Student: Before we get to individual mutations, what makes this site hard to bind?

Tutor: It asks for several kinds of chemistry at once. Aromatic rings and histidines want flat or greasy partners, a few acidic side chains and a lysine want charges handled correctly, and strand edges expose backbone that can take hydrogen bonds. A residue that suits one patch can be wrong for its neighbour.

Student: The target is a cupin from the Terrabacteria group, and the binder is a small helical protein. Here are the two sequences.
Target: MSEPRLTRRGDSTELSERALRAALSSEGLAPYAWGNPPGDAYPPHRHAFSKILVCVAGSIRIDLVDIGTSIDLAPGDRLDLPAGILHVASVGAEGVTCLEAHRNH
Starting binder: SDFLEEYLSPEQRRLLYSMRRYFFVYYMRRRHHHDDDDDDDERRERREAKRKFMEGKREIYRYLREERGMSDEDAERVLEILLDYLQV

Predicted structure:
């Protein structure tokens, strides 16, 4: 499937990094944590791999350039971003901490 | 299963991820400071990021050449792909 998929936090989602990491690991993924300070932004780019991004703290905006959609990830939200999708990543005003994992096709 | 696991040991994957912040500071951070008026702390941070990023890049290249036995051309190609993993 080649479409981005946004999964919003459920009411009962535990927001600890440990719980979110465990959920990703239970899918067979190898999550990696990272963070950026407020105001960081990555220029337009695409990846040859599929990325899964889970916001743990703060926020990050993903602009899907060719699709014309902006997605703001808040704690507990997940974006499955297929390979080849042109995007811009912009860190929110409070910074961000994310868990990230990859899939190759 | 994924490209990183195919080409890099766990130790080398940790090294690659540790380079992400240095890569961003050196290559991606907007220097848009209305001209070139960086303060001393910003200049120091950029120099340190460059040094750390290049150190990590050299070690991953060494790993690909020496531990994985890749030709120079193949190691350079794989390294370029690996660096894409440093963008968000």

Tutor: One caution: nothing here was measured in a lab. The structures are computed, and each effect is called from a structure prediction model's score for the interface.

Student: Then how is predicted binding affected by R20I, in the binder's helix 2?

Tutor: Negatively, and by a large margin. In the parent, Arg20 lies against the target's Trp34 and forms a salt bridge with its Glu100, though it also sits near Lys51, a like charge. The model can't place the mutant with confidence, so there are no new contacts to read. A likely reason is that isoleucine can form neither a salt bridge nor a side-chain hydrogen bond. The parent stays.

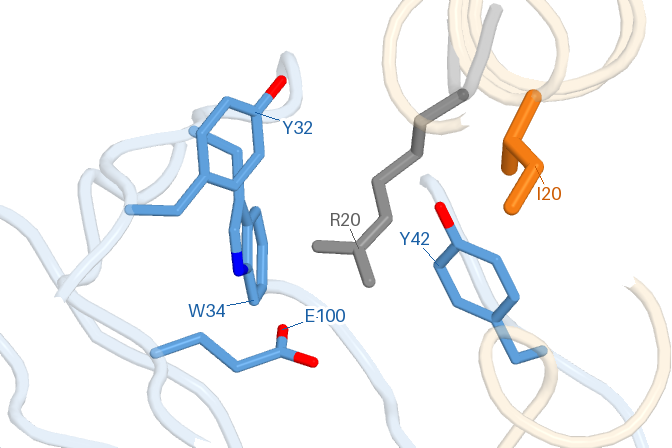
R20I with the target's Tyr32, Trp34, Tyr42 and Glu100; the old side chain is gray, the new one orange and the target's residues blue. The close-ups each come from a single predicted structure, whose polar contacts are dashed; the description keeps to bonds found in a majority of the models.

Student: What's the likely effect of F3T, E5K, R20I and L86N together?

Tutor: Likely a large loss in binding, so the parent is kept. Phe3 and Glu5 in helix 1 only graze the target's Asn104 and Ala30, and Leu86 in helix 4 grazes Tyr42. Arg20 is the substantial contact. No reliable pose comes back for this mutant. R20I is already predicted to be very costly alone, so it may account for much of this, and the other three can't be judged.

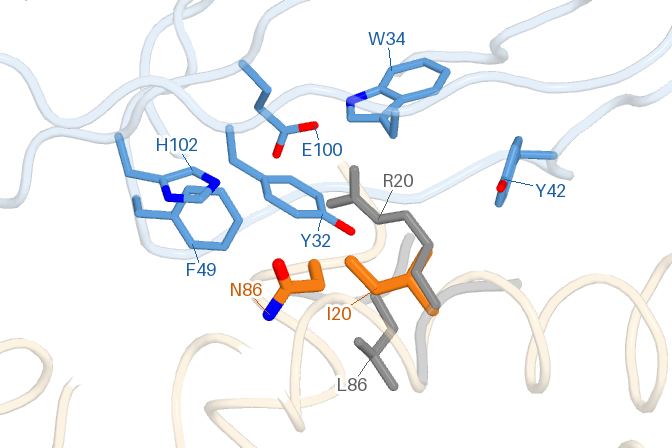
R20I and L86N, laid onto the earlier pose, near the target's Trp34, Tyr42, Phe49 and Glu100.

Student: How does the mutant with F3L, L4Q, R21N and D84N stack up against the parent on predicted binding?

Tutor: Far behind it, and it is dropped. Phe3 and Leu4 make only light contact with the target's Asn104 and His102. Arg21, in helix 2, rests on Pro37 and forms a salt bridge with the target's Asp40, while Asp84, in helix 4, hydrogen-bonds to His47. The mutant's placement is too uncertain to show what replaces them. Asn21 has no charge to pair with Asp40, which may contribute, but the four changes aren't separated.

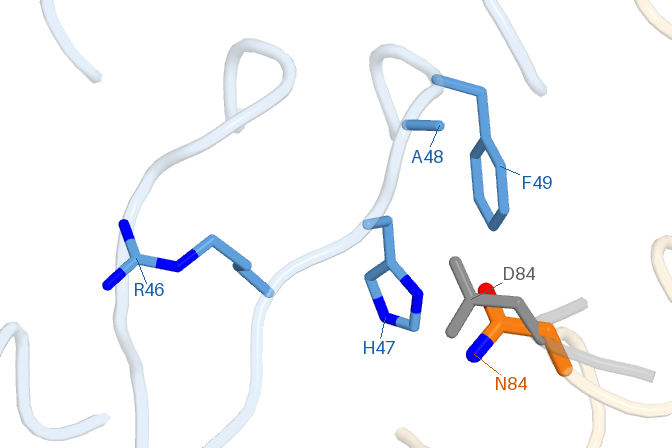
D84N beside the target's Arg46, His47, Ala48 and Phe49.

Student: What's the verdict on S18G, V25I, D40E and L82P?

Tutor: Unfavourable, with weaker predicted binding, so the parent stands. Of these binder residues, only Ser18 comes near the target, brushing Tyr32, and Gly18 loses even that. The shifts are elsewhere: Tyr17 loses its backbone hydrogen bond to Tyr32 and Arg20 comes off Trp34, while Phe24 and Asp84 pick up some contacts. Glycine and proline both tend to disrupt helices, so a disturbed scaffold is a plausible cause.

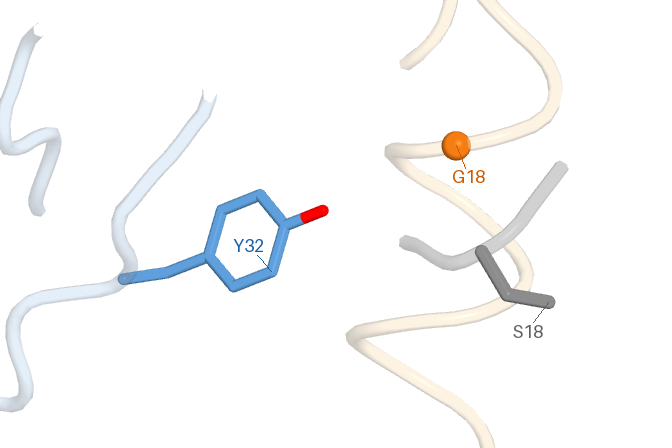
S18G near the target's Tyr32.

Student: Could D2S, in the loop at the binder's start, strengthen its hold on the target?

Tutor: Probably not; predicted binding stays about level, and the parent is kept. Asp2 lightly touches the target's His102 and Asn104, and Ser2 does the same. Neighbouring Phe3 gains a backbone hydrogen bond to Asn104, with no visible benefit. With so light a contact, losing the charge probably matters little.

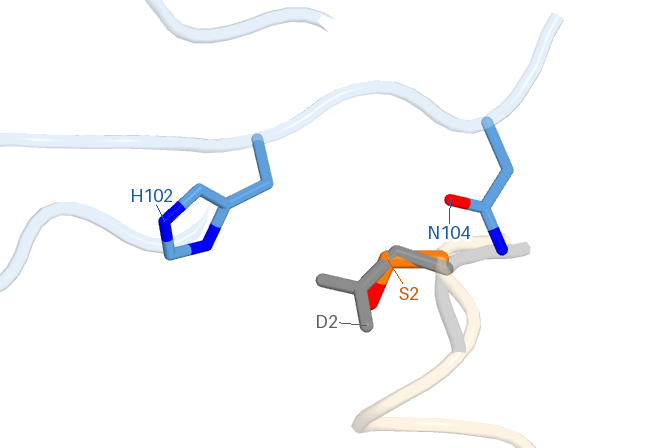
D2S beside the target's His102 and Asn104.

Student: How is predicted binding affected by Y85M, in helix 4?

Tutor: Negatively, so Tyr85 remains in the parent. It packs against the target's Phe49 and His102. The mutant gets no trustworthy pose. Methionine is greasy but has no aromatic ring to set against those two, a probable part of the loss.

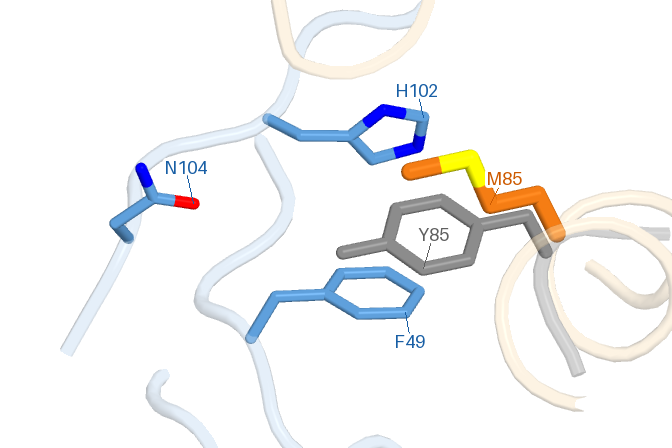
Y85M with the target's Phe49, His102 and Asn104.

Student: So keep the ring. What's the likely effect of Y85W?

Tutor: Likely a loss in binding, and a large one, so the parent is unchanged. Tryptophan is aromatic too, yet the model can't settle on a pose with it facing Phe49 and His102. A ring alone evidently isn't enough; the larger tryptophan may simply not fit.

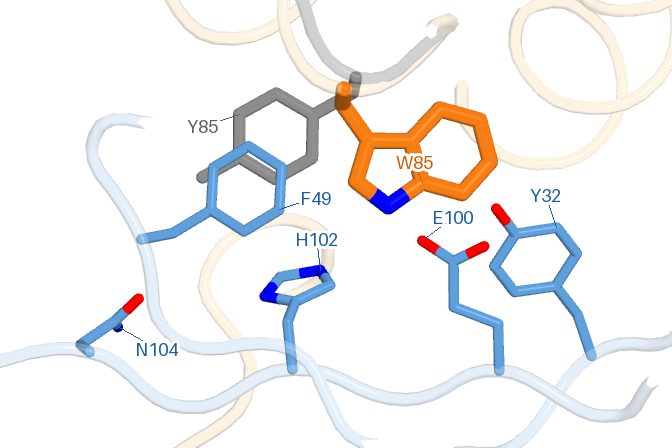
Y85W among the target's Tyr32, Phe49, Glu100, His102 and Asn104.

Student: How does the mutant with S1R, F3N, F24Y and D38F compare with the parent?

Tutor: Ahead of it on predicted binding, so all four mutations carry forward into a new parent. Residue 24, in helix 2, shows the clearest change. Phe24 packs on the target's Asp40 and Tyr42; Tyr24 keeps that packing and adds side-chain hydrogen bonds to Asp40 and to the backbone of Ala41. Arg1 grazes Asn104 as Ser1 did, Asn3 loses its light touch there, and residue 38 makes no steady contact either way. Tyr17 also comes off His102. Tyrosine's added hydroxyl may well help, but the gain belongs to the group.

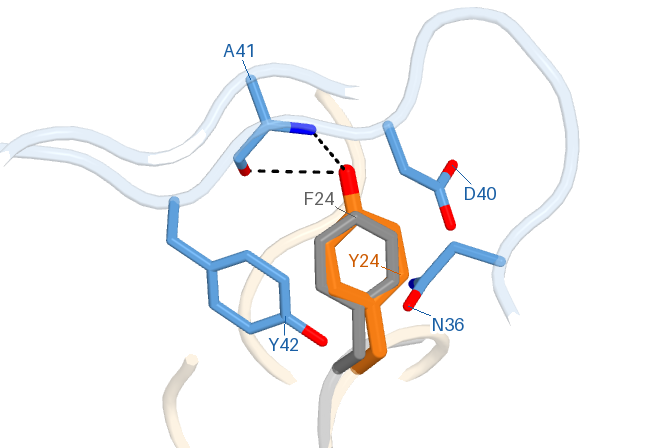
F24Y facing the target's Asn36, Asp40, Ala41 and Tyr42.

Student: From that new parent, what's the verdict on R20N, Y24D, D84K and V88M?

Tutor: Unfavourable, with much weaker predicted binding; none is kept. All four positions matter to the parent's interface: Arg20 on Trp34, Tyr24 at Asp40 and Tyr42, Asp84 bonded to His47, and Val88, in the end loop, packed among Trp34, Tyr42 and Ala89 with backbone hydrogen bonds to Lys51 and His87. The mutant's own contacts can't be read reliably. One likely problem is Asp24, which would bring a negative charge towards the target's negative Asp40.

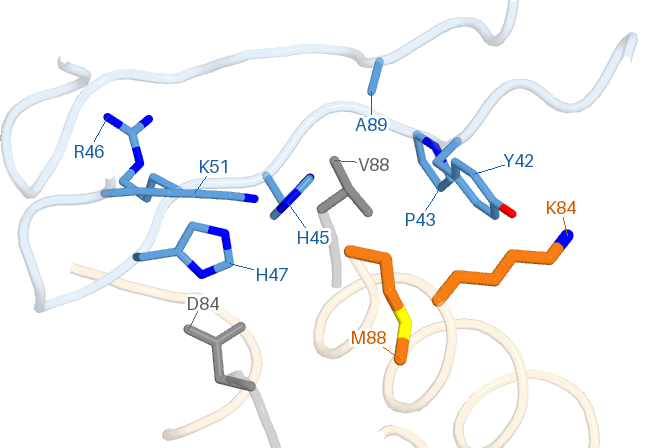
V88M and D84K near the target's Tyr42, His45, His47, Lys51 and Ala89.

Student: Could M28I, near the end of helix 2, improve the binder's predicted affinity?

Tutor: Yes, it likely boosts binding, and Ile28 joins the parent. Met28 packs on the target's Tyr42 and Pro43, whereas Ile28 keeps only Tyr42. Both side chains are greasy, which suits that ring, but the contacts don't explain why the one with fewer does better.

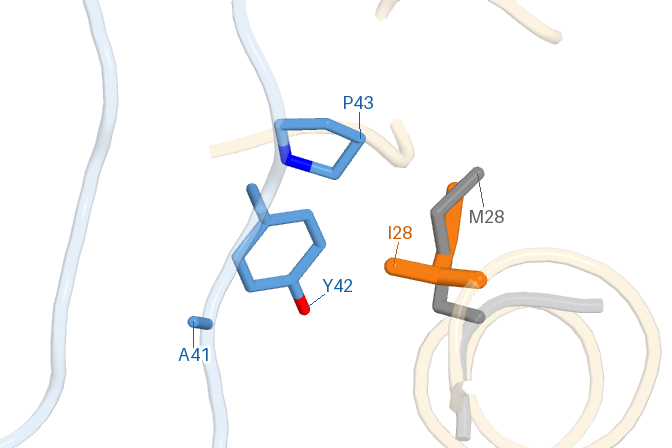
M28I beside the target's Ala41, Tyr42 and Pro43.

Student: How is predicted binding affected by S18N, R20P, Y24N and L86R?

Tutor: Negatively, by a large margin, so the parent stays. Ser18 and Leu86 only skim Tyr32 and Tyr42. Arg20 holds Trp34 and Glu100, and Tyr24 packs on Asp40 and Tyr42 while its side chain bonds to Ala41's backbone. The model gives no dependable placement for the mutant. Proline in the middle of helix 2 is a likely culprit because it tends to break helices, though the other three could add to the damage.

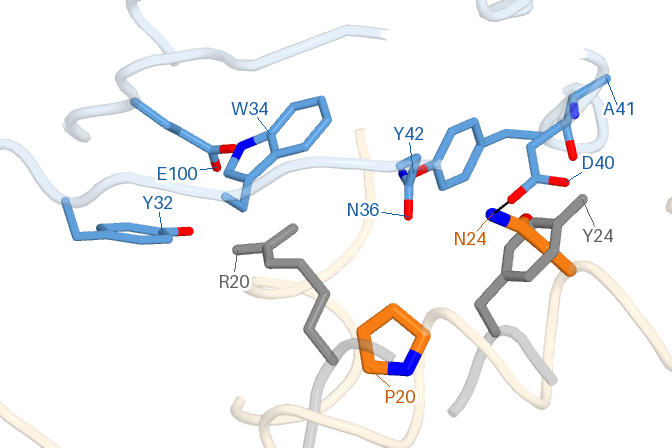
Y24N and R20P around the target's Trp34, Asp40, Ala41, Tyr42 and Glu100.

Student: What's the likely effect of R20F, D84E, Y85F and L86A?

Tutor: Likely a large loss in binding, and the parent is retained. Some of these swaps are mild: Glu84 keeps the charge that sits by His47, and Phe85 keeps the ring that faces Phe49 and His102. Leu86 was only a light contact with Tyr42. Phe20, though, can't form Arg20's salt bridge with Glu100, which may weigh heavily. The pose is too uncertain to apportion blame.

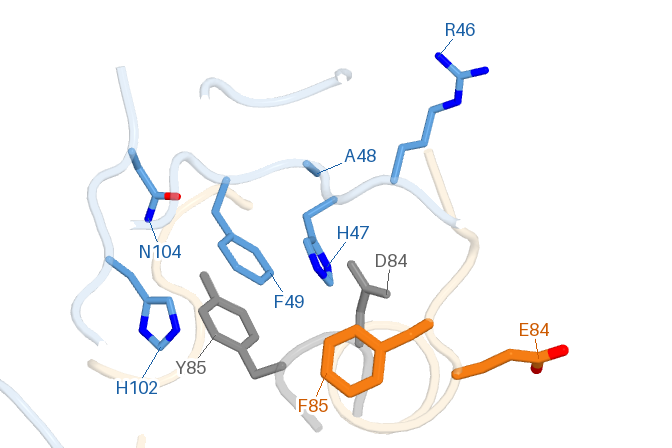
Y85F and D84E, laid onto the earlier pose, by the target's His47, Phe49 and His102.

Student: How does the mutant with R14E, R20H, D35E and Q87R stack up against the parent?

Tutor: Ahead of it on predicted binding, so these four become part of the parent. His20 gives up the salt bridge with Glu100 but stays packed on Trp34 and gains a hydrogen bond to Asn36. Arg87, in the end loop, still packs on His45, and its backbone bonds to His47 as well as Lys51. Residues 14 and 35 make no steady target contact before or after. Histidine offers both a flat ring and a polar group, a reasonable match for Trp34 beside Asn36, but no single mutation can claim the gain.

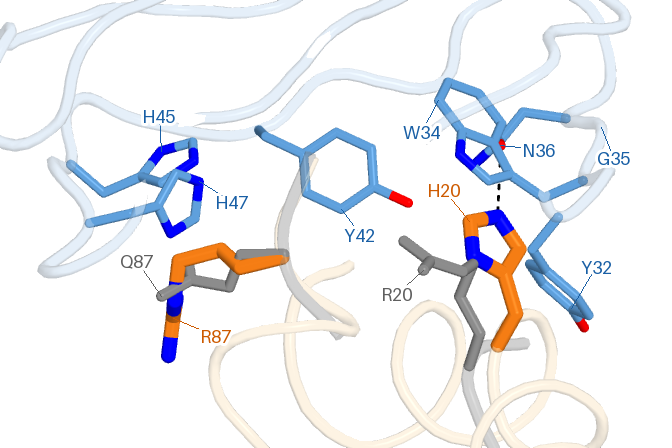
Q87R and R20H with the target's Trp34, Asn36, His45 and His47.

Student: What's the verdict on R1K, Y17W, L86M and V88M?

Tutor: Unfavourable: predicted binding is much weaker, and the parent holds. Arg1 and Leu86 are light contacts. Tyr17, in helix 2, packs on the target's Tyr32, and Val88 packs among Trp34, Tyr42 and Ala89. No clear pose emerges for the mutant. Trp17 and Met88 are both larger than what they replace, so crowding is possible, but the two aren't tested apart.

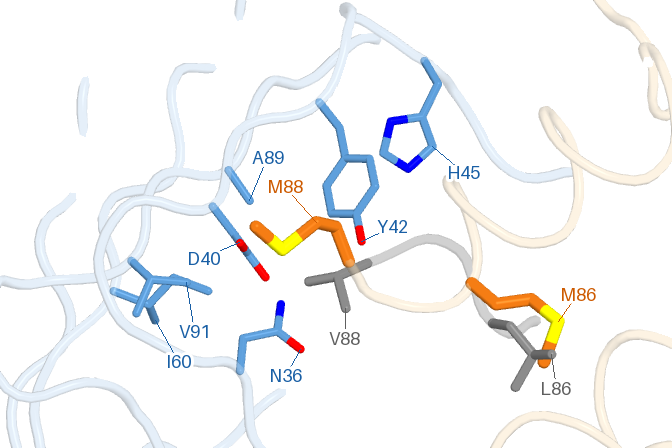
V88M and L86M near the target's Tyr42, His45, Ile60 and Ala89.

Student: Could D2L, Y17L, R21Y and R87E together make the binder hold on better?

Tutor: No, they likely reduce binding, and severely; the parent is kept. In this parent, Asp2 packs on His102 with a backbone hydrogen bond to Asn104, Tyr17 packs on Tyr32, Arg21 pairs with Asp40, and Arg87 packs on His45. The model offers no firm replacement for any of these. Tyr21 can't supply the positive charge that Asp40 pairs with, one probable cost among several.

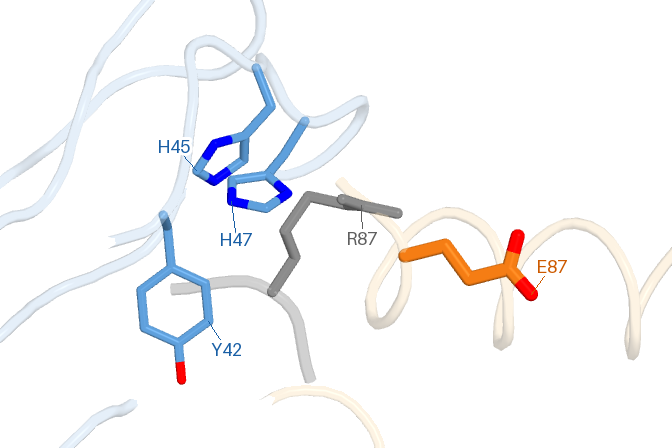
R87E, laid onto the earlier pose, by the target's Tyr42, His45 and His47.

Student: How is predicted binding affected by D2E, R21K, Y24Q and V88Y?

Tutor: Negatively, and strongly, so the parent survives again. Glu2 and Lys21 keep the original charges, so charge alone doesn't account for the result. Gln24 gives up the ring that packs on Tyr42, and Tyr88 is far bulkier than the valine sitting among Trp34, Tyr42 and Ala89. That bulk may be a problem, but the uncertain pose can't confirm it.

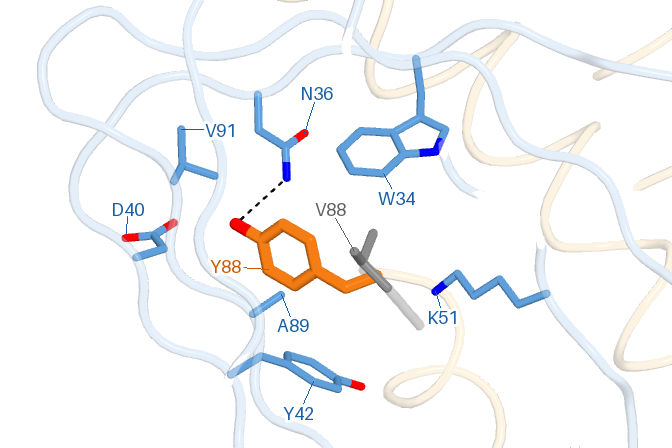
V88Y among the target's Trp34, Tyr42, Lys51 and Ala89.

Student: Back to a single change: what's the likely effect of Y85N?

Tutor: Likely a large loss in binding, so Tyr85 stays. Asparagine is small and polar, with no ring to cover Phe49 and His102, which probably explains much of it. Again the model has no confident placement.

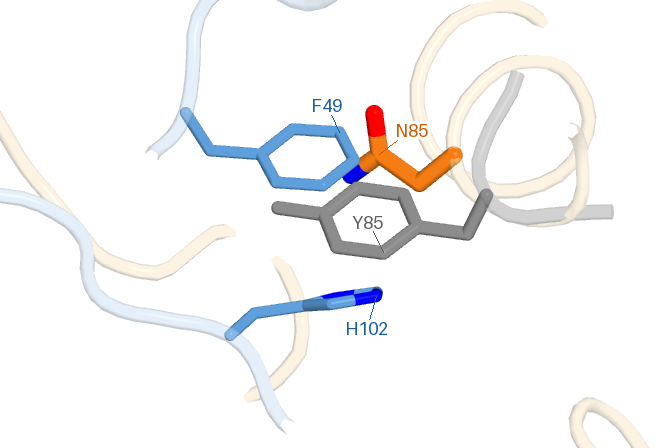
Y85N beside the target's Phe49 and His102.

Student: And H32L, in the loop after helix 2? How does it compare with the parent?

Tutor: Far behind it on predicted binding, so His32 is kept. His32 makes no steady contact with the target, while Leu32 brushes Asp40. Around it, His20 loses its hydrogen bond to Asn36, Arg21 loses its salt bridge with Asp40, and Tyr24 shifts from Asp40 onto Asn36 and Pro37. Greasy leucine is a poor partner for a charged aspartate, which may be part of the trouble.

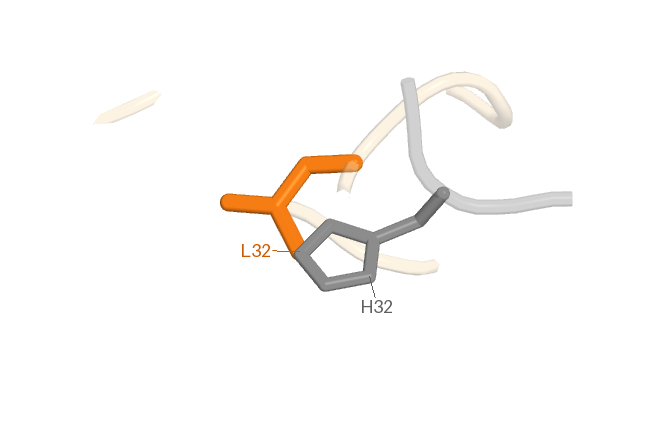
H32L in its loop, with the old binder laid onto the new pose; no target residue is close enough to be drawn.

Student: So which design ends up best?

Tutor: The parent we have just been using, which is predicted to bind far better than the start. It carries S1R, F3N, R14E, R20H, F24Y, M28I, D35E, D38F and Q87R.
Final binder: RDNLEEYLSPEQRELLYSMHRYFYVYYIRRRHHHEDDFDDDERRERREAKRKFMEGKREIYRYLREERGMSDEDAERVLEILLDYLRV

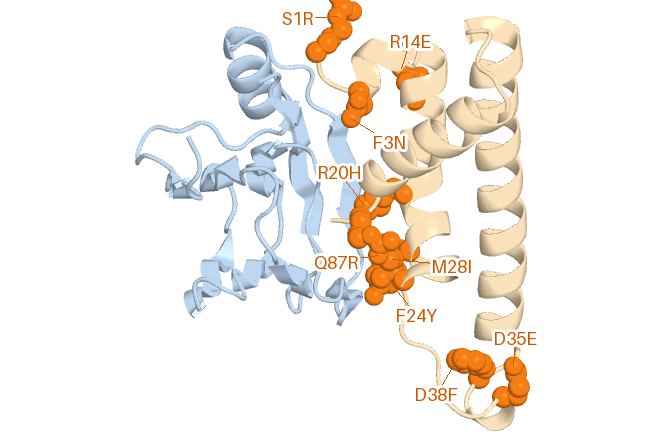
The whole final complex, with the target pale blue, the binder pale orange and the side chains that differ from the start as orange spheres.

Student: What does this target want from a binder, then?

Tutor: The predictions favor a helix 2 that mixes rings, charge and grease. Tyr17 covers Tyr32. Position 20 wants something that can lie on Trp34 and also make a polar contact: arginine works, histidine came in with a winning group, and isoleucine alone is very costly. Arg21 pairs with Asp40, and even lysine there appeared only in a losing group. Tyr24 combines packing with hydrogen bonds, while Asp, Asn and Gln all came in losing groups. At 28, isoleucine beats methionine against Tyr42.

Student: And the other end of the binder?

Tutor: Tyr85 is the firmest lesson: methionine, tryptophan and asparagine each lose on their own, so avoid changing its size or removing its ring. Asp84 serves His47, a compact Val88 fits among Trp34, Tyr42 and Ala89, and the backbone of residues 87 and 88 bonds to the target's strands and loops. Replacements at 84 and 88 were only tried in losing groups, so their individual costs remain unknown. Arg87 arrived with a winning group, so its own share is uncertain too.

Student: Anything to avoid more generally?

Tutor: Be wary of a negative charge facing Asp40, and of proline or glycine within the helices, though those were tested only in groups. Don't assume that a residue without target contact is free to change, because H32L alone is predicted to be very damaging. Asp2, by contrast, tolerated serine in the starting design. All of this is what the model favors; whether any of these designs really binds is still unknown.